The binder covers one broad face of the target: the exposed edge and surface of a β-sheet, the loops at its margin, and part of a neighboring helix. The target is a dynein light chain from Digenea, a member of a family of small proteins best known as parts of the dynein motor. The binder is a 68-residue miniprotein that meets this face with two short strands, the loops around them and its first helix. Every structure here, and every verdict on binding, is a computed prediction; nothing has been measured.

Target sequence: MVDRLAEIKCVEMPIEMQEEAVRTANEALDSYSEDYEIAAYLRQRFDKLYKPVWHCFVGRSFGGSVAYEEHHFIYFTLRKRAFMLYKWS

Starting binder sequence: GPIIDIPSPKGGVVAVSMPIPDDPEINKKMARGFLKNLRRMLESVKDDPELKKNLEEIIKEVEAIVNQ

Structure prediction before any mutation:
Amino acid sequence: MVDRLAEIKCVEMPIEMQEEAVRTANEALDSYSEDYEIAAYLRQRFDKLYKPVWHCFVGRSFGGSVAYEEHHFIYFTLRKRAFMLYKWS
Amino acid sequence: GPIIDIPSPKGGVVAVSMPIPDDPEINKKMARGFLKNLRRMLESVKDDPELKKNLEEIIKEVEAIVNQ
Repeated sequence: MVDRLAEIKCVEMPIEMQEEAVRTANEALDSYSEDYEIAAYLRQRFDKLYKPVWHCFVGRSFGGSVAYEEHHFIYFTLRKRAFMLYKWS
Repeated sequence: GPIIDIPSPKGGVVAVSMPIPDDPEINKKMARGFLKNLRRMLESVKDDPELKKNLEEIIKEVEAIVNQ
């Protein structure tokens, strides 16, 4: 069973950046157990790789409406967590 | 920028991360932008009382940054 495969639910983001989001989420889940630590890891990584300002929400199951910078939004599930990662300032 | 709507399943609680810049005026500007999105999310999920309460708590924290 491959539980490290993400299900991308909604996306407006270049494919290489999507791959980085999933890779980074897997790293965070391997390193941290608390959702706030996982969210911080993704946000800090993306600020470094793709210039600030990034926001990351992590939870069991959630939704909502946000504004984002064009081509910088992804919402996916991985290992029973939902991730929303987007650029906005 | 564009706005996206993610359907909210029930029973959500979220953790969120945003940077806290050292410059107070930059911090307030970023907090105002984030606050707009938090309020947008709150309005879009009012049929999920657990997430609504969670977002209200986050909003209070961000409002404190704007008002300091």

On the target, Cys56, Val58 and the stretch from Gly64 to Tyr68 offer backbone to pair with. Phe57, Phe62, Phe73, Tyr75 and Met84 offer greasy surface, and Asp35, Tyr36, Ala39, Ala40 and Arg43 form the helical side. Each design below changes the parent sequence, meaning the best design so far, which at first is the starting binder.

### V14L + N37S

What happens if the binder's Val14, in a loop, becomes leucine while Asn37, on its first helix, becomes serine?

This design is far less likely to bind, by the model, and the parent sequence stays. In the parent, Val14 rests against target Phe57 and Phe62, while Asn37 touches Val66 and Ala67 and its side chain hydrogen-bonds to the backbone of Ala67. The new design has no reliable predicted placement, so its contacts can't be read. Serine is shorter than asparagine and may not reach as far, but the two substitutions can't be separated.

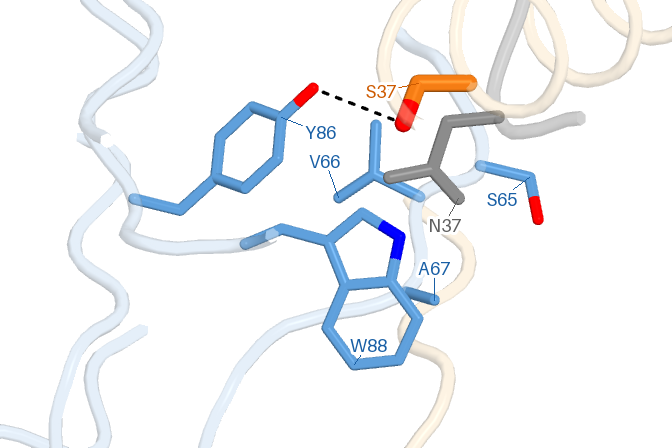
N37S in close-up, with the old side chain gray, the new one orange and target residues Ser65, Val66, Ala67, Tyr86 and Trp88 blue. In every panel, a dashed line is a polar contact in that particular model; the discussion ignores those that don't recur across predictions.

### P9D + S17Y

Can the loop residue Pro9 become aspartate, and Ser17 on the second strand become tyrosine?

Together they are predicted to be strongly harmful, so neither is kept. Pro9 lies on target Ser61 and Phe62. Ser17 sits against Ala39, Ala40 and Arg43, hydrogen-bonds to Arg43, and pairs backbone to backbone with Cys56. The model can't place the changed binder with confidence. Tyrosine is much bulkier than serine, which probably suits this close-packed spot badly.

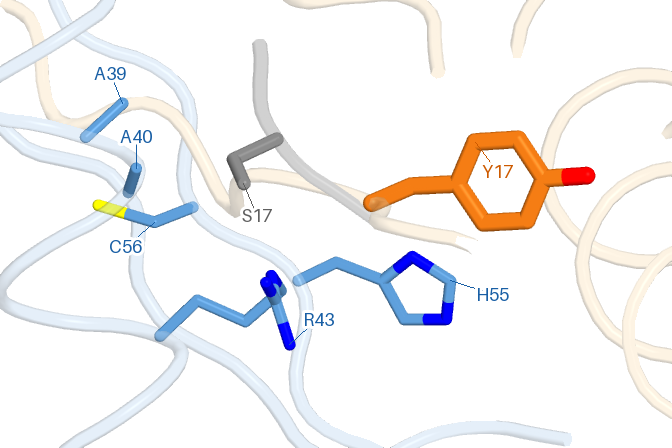
S17Y laid onto the parent's pose, with target residues Ala39, Ala40, Arg43, His55 and Cys56.

### G1A + L51I

Do two conservative substitutions at the margins matter: Gly1 to alanine at the chain's start, and Leu51 to isoleucine on the second helix?

By the model they do: the pair makes a far poorer predicted binder, and the parent sequence is unchanged. Yet Gly1 only grazes target Tyr68 and Trp88, and Leu51 only grazes Phe62 and Gly63. The predicted binding arrangement becomes uncertain all the same. Contacts this light don't explain so large a drop.

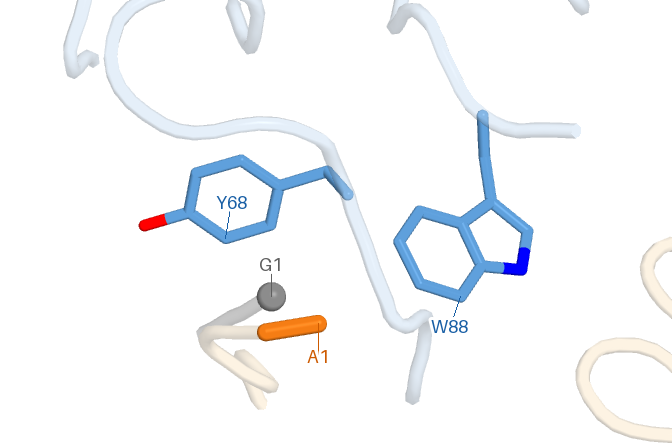
G1A in close-up, with target residues Tyr68 and Trp88.

### I4L + I6L + A15S

Ile4 and Ile6 lie on the binder's first strand and Ala15 on its second. What if the isoleucines become leucines and the alanine becomes serine?

The trio is predicted to be very harmful, and the parent sequence stands. Ile4 packs against target Cys10, Tyr68 and Phe73; Ile6 against Cys10, Gly63, Phe73, Tyr75 and Met84. Their backbones pair with Val66 and Gly64. Ala15 touches Asp35 and Tyr36 and pairs with Val58. No trustworthy pose remains. Leucine is as greasy as isoleucine but differently branched, so shape may matter here, though the three changes are not told apart.

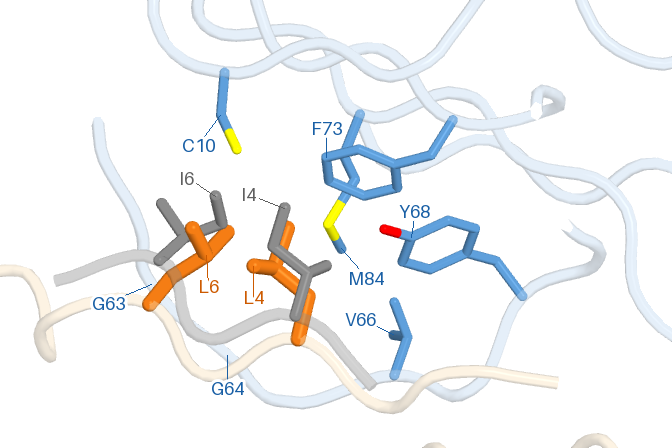
I4L and I6L in close-up, with target residues Cys10, Gly63, Gly64, Val66, Tyr68, Phe73 and Met84.

### P2A + S17R

Pro2 sits in the loop leading into the first strand. Can it shrink to alanine while Ser17 becomes arginine?

The result is a far poorer predicted binder, and both substitutions are dropped. Pro2 packs against target Tyr68 and Glu70 and shares a backbone pairing with Tyr68. Ser17 has the contacts already described, with Ala39, Ala40, Arg43 and Cys56. The model loses its grip on how the partners fit. Arginine is long and carries the same charge as the neighboring Arg43, a likely burden, but the loss of Pro2 may contribute too.

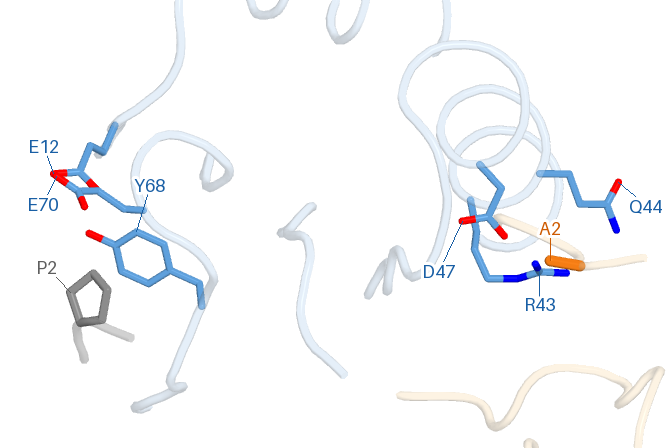
P2A laid onto the parent's pose, with target residues Glu12, Arg43, Gln44, Asp47, Tyr68 and Glu70.

### V13P + A15S

Here the loop residue Val13 becomes proline, and Ala15 becomes serine again, this time without the leucines. How does the pair fare?

It is predicted to be helpful, and both substitutions pass into the parent sequence. Position 13 makes only light contact before and after: valine brushes target Val58, Gly59, Arg60 and Ser61, proline just Gly59 and Arg60. Serine at 15 keeps alanine's contacts with Asp35 and Tyr36 and the backbone pairing with Val58. Elsewhere, Met84 is now touched by the binder's Met41 instead of Ile6. These small shifts don't account for the gain.

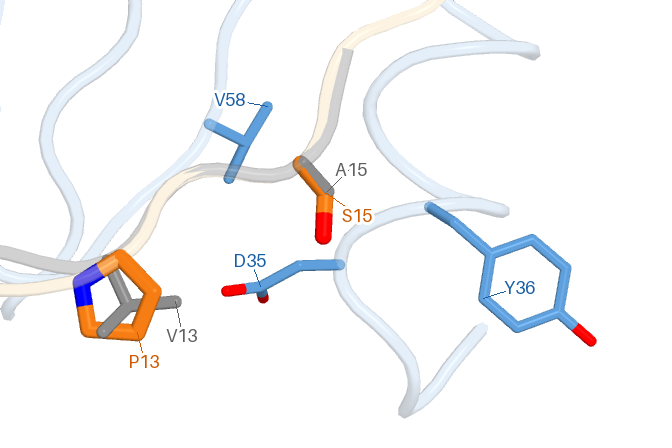
V13P and A15S in close-up, with target residues Asp35, Tyr36 and Val58.

### P9Y + G11Y + S17E

Would two tyrosines in the loop, at positions 9 and 11, and a glutamate at 17 add useful contact?

This design is much less likely to bind, by the model, so the parent sequence holds. Pro9 covers target Ser61 and Phe62, and Gly11 hydrogen-bonds through its backbone to Arg60. Glutamate might be expected to attract Arg43, but no dependable pose shows it doing so. All three replacements are larger than what they replace, and crowding is a reasonable suspicion.

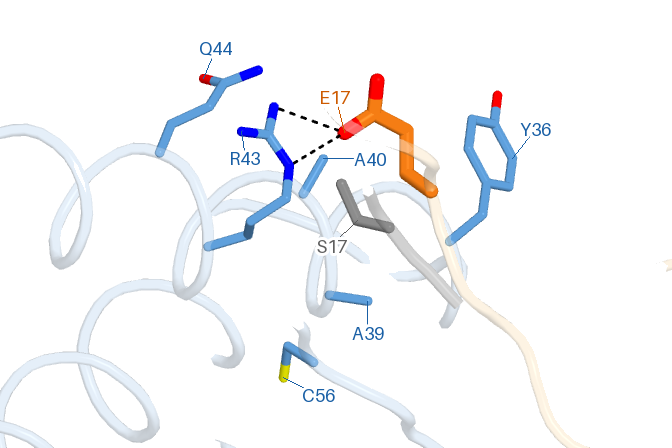
S17E in close-up, with target residues Tyr36, Ala39, Ala40, Arg43, Gln44 and Cys56.

### I4L + S8T

Does leucine at position 4 do better without a second leucine at 6, when the loop residue Ser8 becomes threonine?

No: the pair is predicted to be severely harmful, and isoleucine and serine remain. In the current parent, Ile4 touches target Tyr68 and Phe73 and pairs with Val66, while Ser8 touches Gly63. The model offers no firm placement for the new design. Both substitutions are mild, and the contacts don't show which one does the damage.

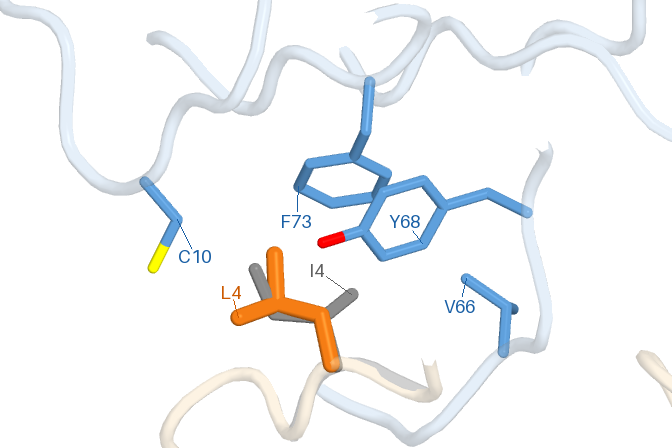
I4L in close-up, with target residues Cys10, Val66, Tyr68 and Phe73.

### V14F + V16I + M18I

Three greasy residues in or beside the second strand are exchanged for other greasy ones: Val14 to phenylalanine, Val16 to isoleucine, Met18 to isoleucine. Is more bulk better?

The model thinks not, rating this a far poorer predicted binder, and the parent sequence is kept. Val14 packs on target Phe57 and Phe62, Val16 on Phe57, and Met18 only grazes Arg43 and His55. The new side chains have no settled position. Larger groups at 14 and 16 may overfill the space near Phe57.

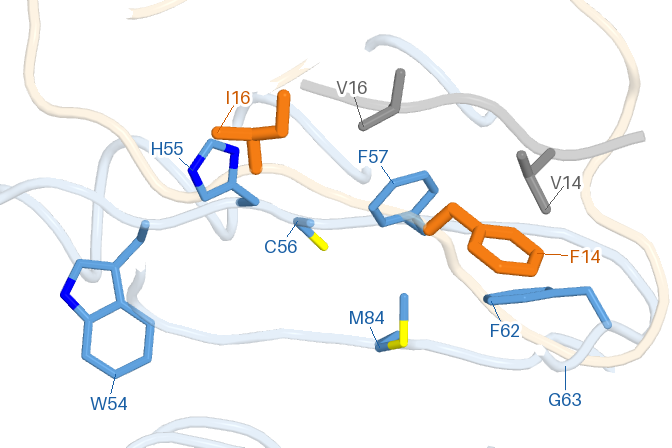
V14F and V16I laid onto the parent's pose, with target residues Trp54, His55, Cys56, Phe57, Phe62, Gly63 and Met84.

### P2S + I3P

What if proline leaves position 2, replaced by serine, and appears at position 3 instead of isoleucine, on the first strand?

The swap is predicted to be greatly harmful and is not carried forward. Pro2 packs on target Tyr68 and Glu70 and pairs with Tyr68's backbone; Ile3 packs on Ala67. With the change, the predicted complex is no longer well defined. Proline has no backbone N–H to give, so it tends to disturb strands, a probable cost at position 3.

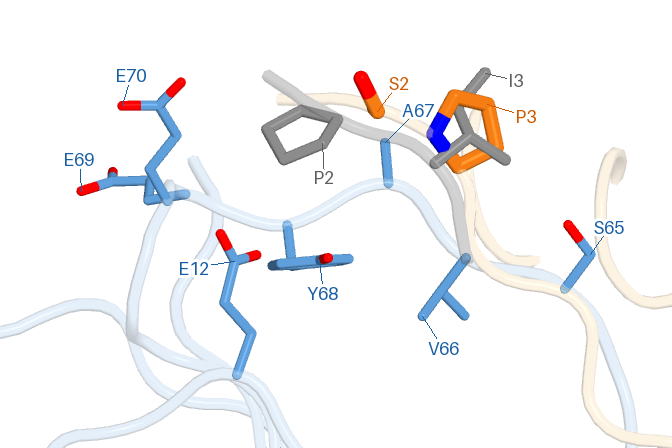
P2S and I3P in close-up, with target residues Glu12, Ser65, Val66, Ala67, Tyr68, Glu69 and Glu70.

### M30Y + G33E

On the first helix, Met30 becomes tyrosine and Gly33 becomes glutamate. Does the helix gain from them?

It appears to: this is a better predicted binder, and both substitutions join the parent sequence. Tyr30 still packs on target Val53, as methionine did. Gly33 had only a backbone hydrogen bond to Trp88; Glu33 hydrogen-bonds to Trp88 and also packs on Ser89. Glycine has no side chain, so the extra reach of glutamate plausibly helps, though tyrosine may share the credit.

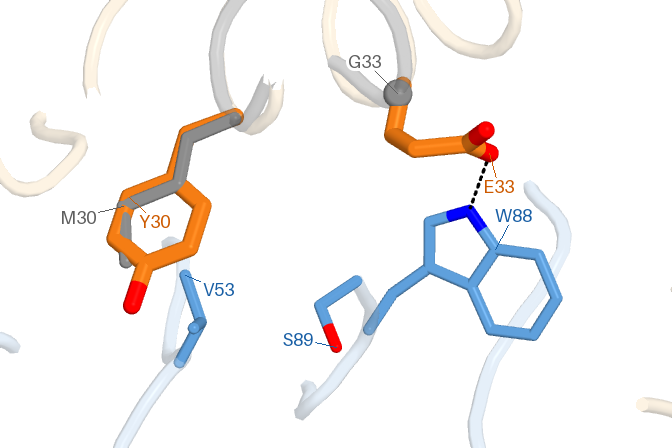
M30Y and G33E in close-up, with target residues Val53, Trp88 and Ser89.

### V14L + E33D

Leucine returns at position 14, now paired with a shortening of Glu33 to aspartate. Are these small steps tolerated?

The design is far less likely to bind, by the model, and the parent sequence remains. This time the pose can be read. Leu14 keeps target Phe57 and Phe62 but loses Val58. Asp33 swaps the hydrogen bond to Trp88 for one to Ser89, and the binder's Ile6 lets go of Cys10. Aspartate's shorter side chain may explain the lost Trp88 bond, but these modest changes hardly explain the size of the fall.

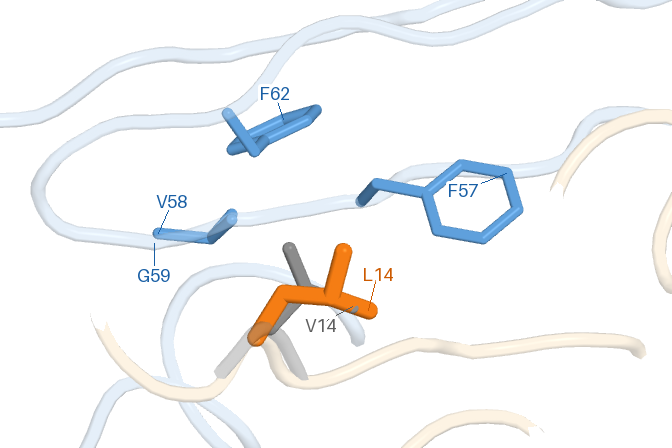
V14L in close-up, with target residues Phe57, Val58, Gly59 and Phe62.

### P7N + S17Q

Can position 17 accept an uncharged polar side chain, glutamine, while the loop residue Pro7 becomes asparagine?

Together these are predicted to be heavily harmful, and neither is kept. Pro7 barely meets target Phe62 and Gly63, whereas Ser17 holds its contacts with Ala39, Ala40, Arg43 and Cys56. The model finds no convincing arrangement afterward. Glutamine stays polar but is considerably longer than serine, so size again looks a likelier problem than polarity.

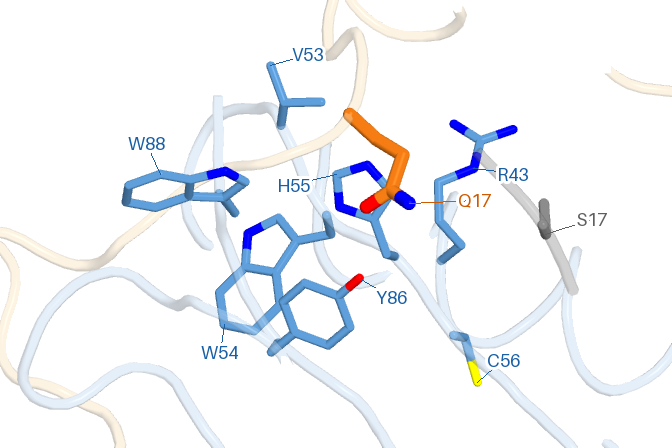
S17Q laid onto the parent's pose, with target residues Arg43, Val53, Trp54, His55, Cys56, Tyr86 and Trp88.

### P9E + N27A + R32K

Pro9 becomes glutamate, and two first-helix residues with no steady target contact change as well: Asn27 to alanine, Arg32 to lysine. What follows?

The trio is predicted to be helpful, and all three enter the parent sequence. Glu9 touches target Ser61, Phe62 and Gly63 only lightly, where proline packed on the first two. The binder's Ile4 and Ile6 have no contact with Cys10 here, while Asp5 hydrogen-bonds to Ser65. Contacts are, if anything, thinner, so they don't explain the improvement, and no single substitution can claim it.

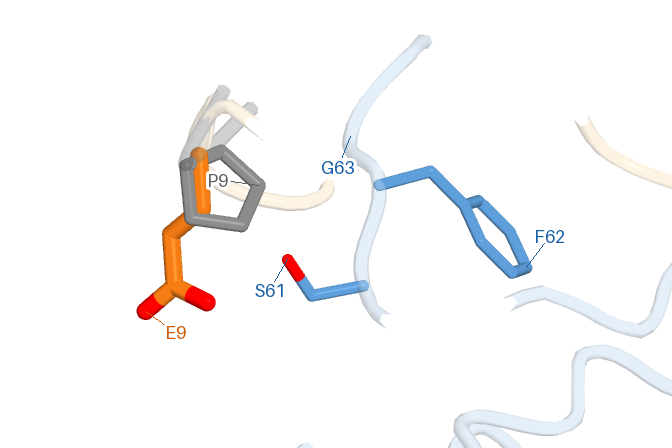
P9E in close-up, with target residues Ser61, Phe62 and Gly63.

### I4N + F34H + S44I

What if polarity is reversed at three sites: Ile4 to asparagine on the first strand, and Phe34 to histidine and Ser44 to isoleucine on the first helix?

This is a far poorer predicted binder, and the parent sequence is untouched. Ile4 packs on target Tyr68 and Phe73, and Phe34 on His55 and Phe57. Ser44 touches Gly64 and its side chain hydrogen-bonds to the backbone of Ser65. No stable prediction replaces these. Isoleucine can't make a side-chain hydrogen bond, and the other two changes put polar groups on greasy ground; any of the three could be costly.

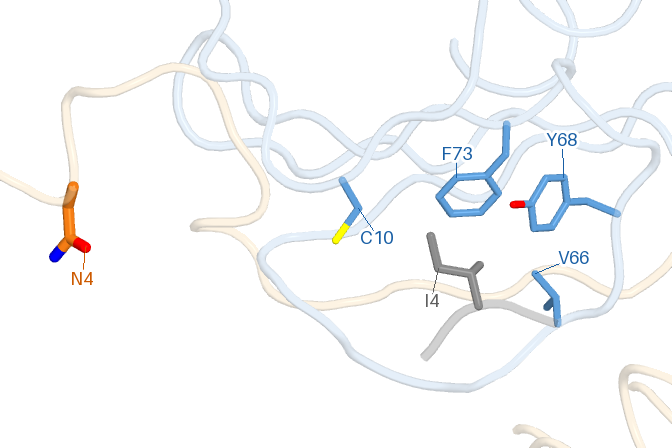
I4N laid onto the parent's pose, with target residues Cys10, Val66, Tyr68 and Phe73.

### S17Q + M41I

Glutamine at 17 comes back with a different partner: Met41, on the first helix, becomes isoleucine. Is the outcome any different?

It is not; the pair is predicted to be deeply harmful, and the parent sequence stays. Met41 packs on target Phe57, Phe62, Gly64 and Met84 and pairs through its backbone with Ser65. The model can't position the altered binder securely. Isoleucine is shorter than the long, flexible methionine and may not reach all those neighbors, but Ser17 is lost at the same time.

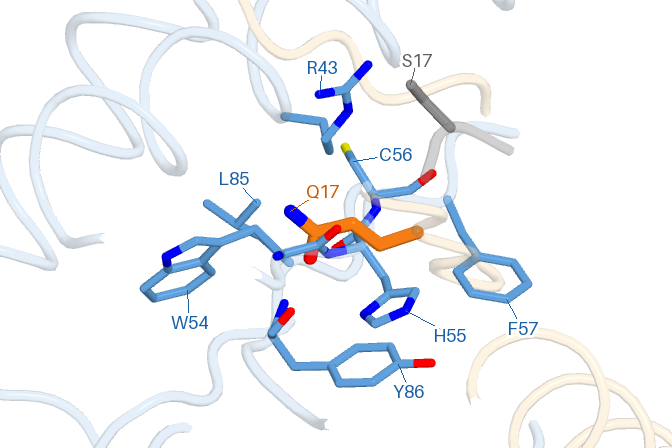
S17Q laid onto the parent's pose, with target residues Arg43, Trp54, His55, Cys56, Phe57, Leu85 and Tyr86.

### E9D + Y30H + E33R

Three recently changed positions change again: Glu9 to aspartate, Tyr30 to histidine, Glu33 to arginine. Can they be improved further?

The model says no: the design is less likely to bind, though the drop is smaller than most seen so far, and the parent sequence is kept. Asp9 still only brushes the target, at Ser61 and Gly63, and His30 still packs on Val53. Arg33 actually gains contact, packing on Trp88 as well as Ser89 and hydrogen-bonding to Ser89's backbone. The listed contacts therefore don't explain the decline.

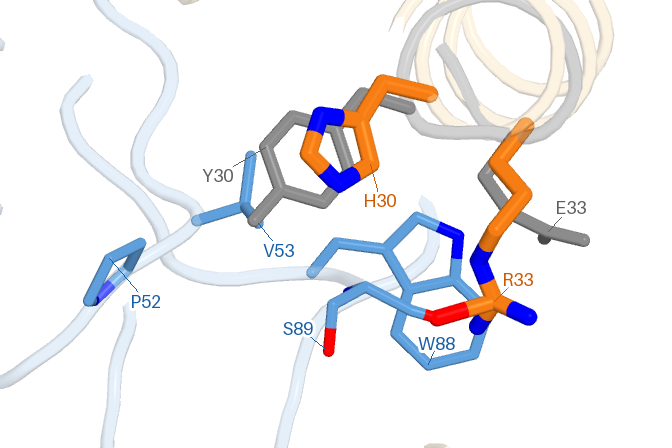
Y30H and E33R in close-up, with target residues Pro52, Val53, Trp88 and Ser89.

### V16I + N37P + R40W

Val16 becomes isoleucine again, while on the first helix Asn37 becomes proline and Arg40 becomes tryptophan. Does the interface hold?

This combination is predicted to be profoundly harmful, and nothing is carried forward. Asn37 packs on target Val66 and Ala67 and hydrogen-bonds to Ala67's backbone and to Tyr86; Arg40 packs on Ser65 and Val66; Val16 packs on Phe57. The predicted pose is no longer dependable. Proline commonly breaks or bends a helix and can't replace asparagine's side-chain hydrogen bonds, a likely part of the trouble.

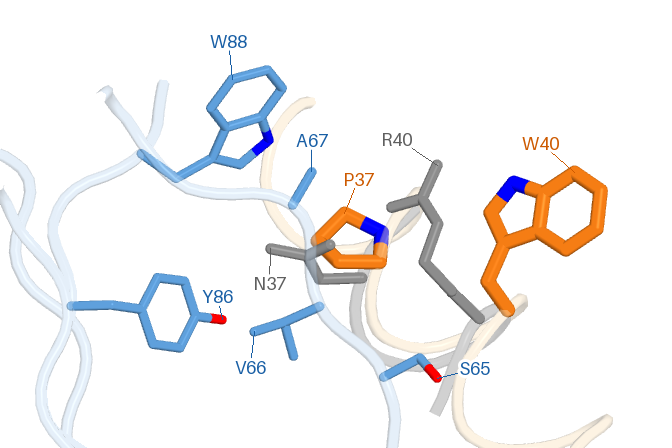
N37P and R40W laid onto the parent's pose, with target residues Ser65, Val66, Ala67, Tyr86 and Trp88.

### I6Q + S15G

What happens when Ile6, on the first strand, becomes glutamine and Ser15, on the second, becomes glycine?

A far poorer predicted binder results, and the parent sequence survives. Ile6 packs on target Gly63, Phe73, Tyr75 and Met84 and pairs with Gly64; Gln6 merely skims Gly63. Gly15 keeps the backbone pairing with Val58 but loses Asp35 and Tyr36. The binder's Met41 also loses its pairing with Ser65 and its contact with Met84, and Arg40 leaves Val66. A polar side chain is a poor match for the greasy patch around Phe73, which probably costs much of the fit.

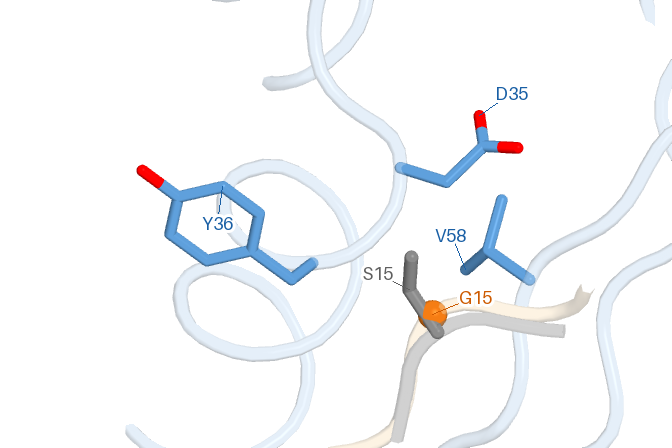
S15G in close-up, with target residues Asp35, Tyr36 and Val58.

### What this target wants from a binder

The best design is the parent sequence that carries P9E, V13P, A15S, N27A, M30Y, R32K and G33E, and it is predicted to be a far better binder than the start.

Final binder sequence: GPIIDIPSEKGGPVSVSMPIPDDPEIAKKYAKEFLKNLRRMLESVKDDPELKKNLEEIIKEVEAIVNQ

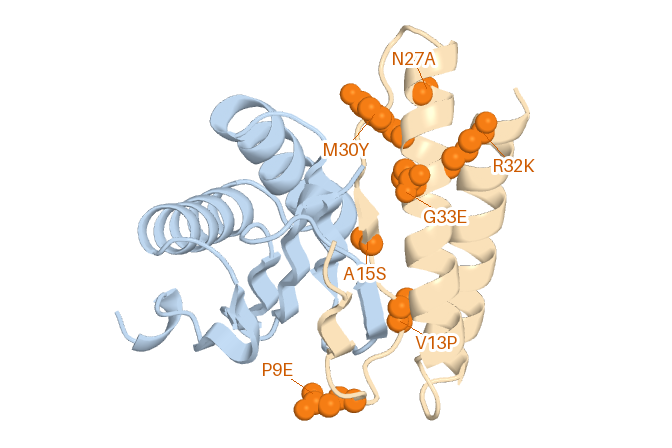
The whole final complex, with the target pale blue, the binder pale orange, and the side chains that differ from the start shown as orange spheres.

The predictions favor keeping the first strand greasy and well paired. Ile4 and Ile6 face target Phe73 and its neighbors while their backbones pair with Val66 and Gly64. Leucine at either position, asparagine at 4 and glutamine at 6 all appear only in designs that fare far worse, always with other changes. Pro2 and Ile3, beside Tyr68 and Ala67, also look best left alone.

On the second strand, position 17 wants something small and polar. Tyrosine, arginine, glutamate and glutamine all accompany large predicted losses, and all are bulkier than serine; charge alone doesn't explain that pattern. Serine at 15 is compatible with the best design, but its own effect is never isolated. Valine is favored at 14 and 16, where larger greasy residues do badly in company with other edits.

On the first helix, the model favors greasy Phe34 and Met41 over target Phe57, and polar Asn37 and Ser44, whose side chains hydrogen-bond to the backbones of Ala67 and Ser65. Tyrosine at 30 and glutamate at 33 arrive together in a better predicted design, and the replacements tried there do worse, again in combination.

What to avoid, then, is bulk beside Ala39 and Ala40, polar groups against Phe73, and proline within the paired strand or the contacting helix. Contact counting is also an unsafe guide: some predicted gains come with fewer contacts, and one loss comes with more at position 33. Since every design here changes several residues at once, these lessons are best treated as predictions to test one substitution at a time.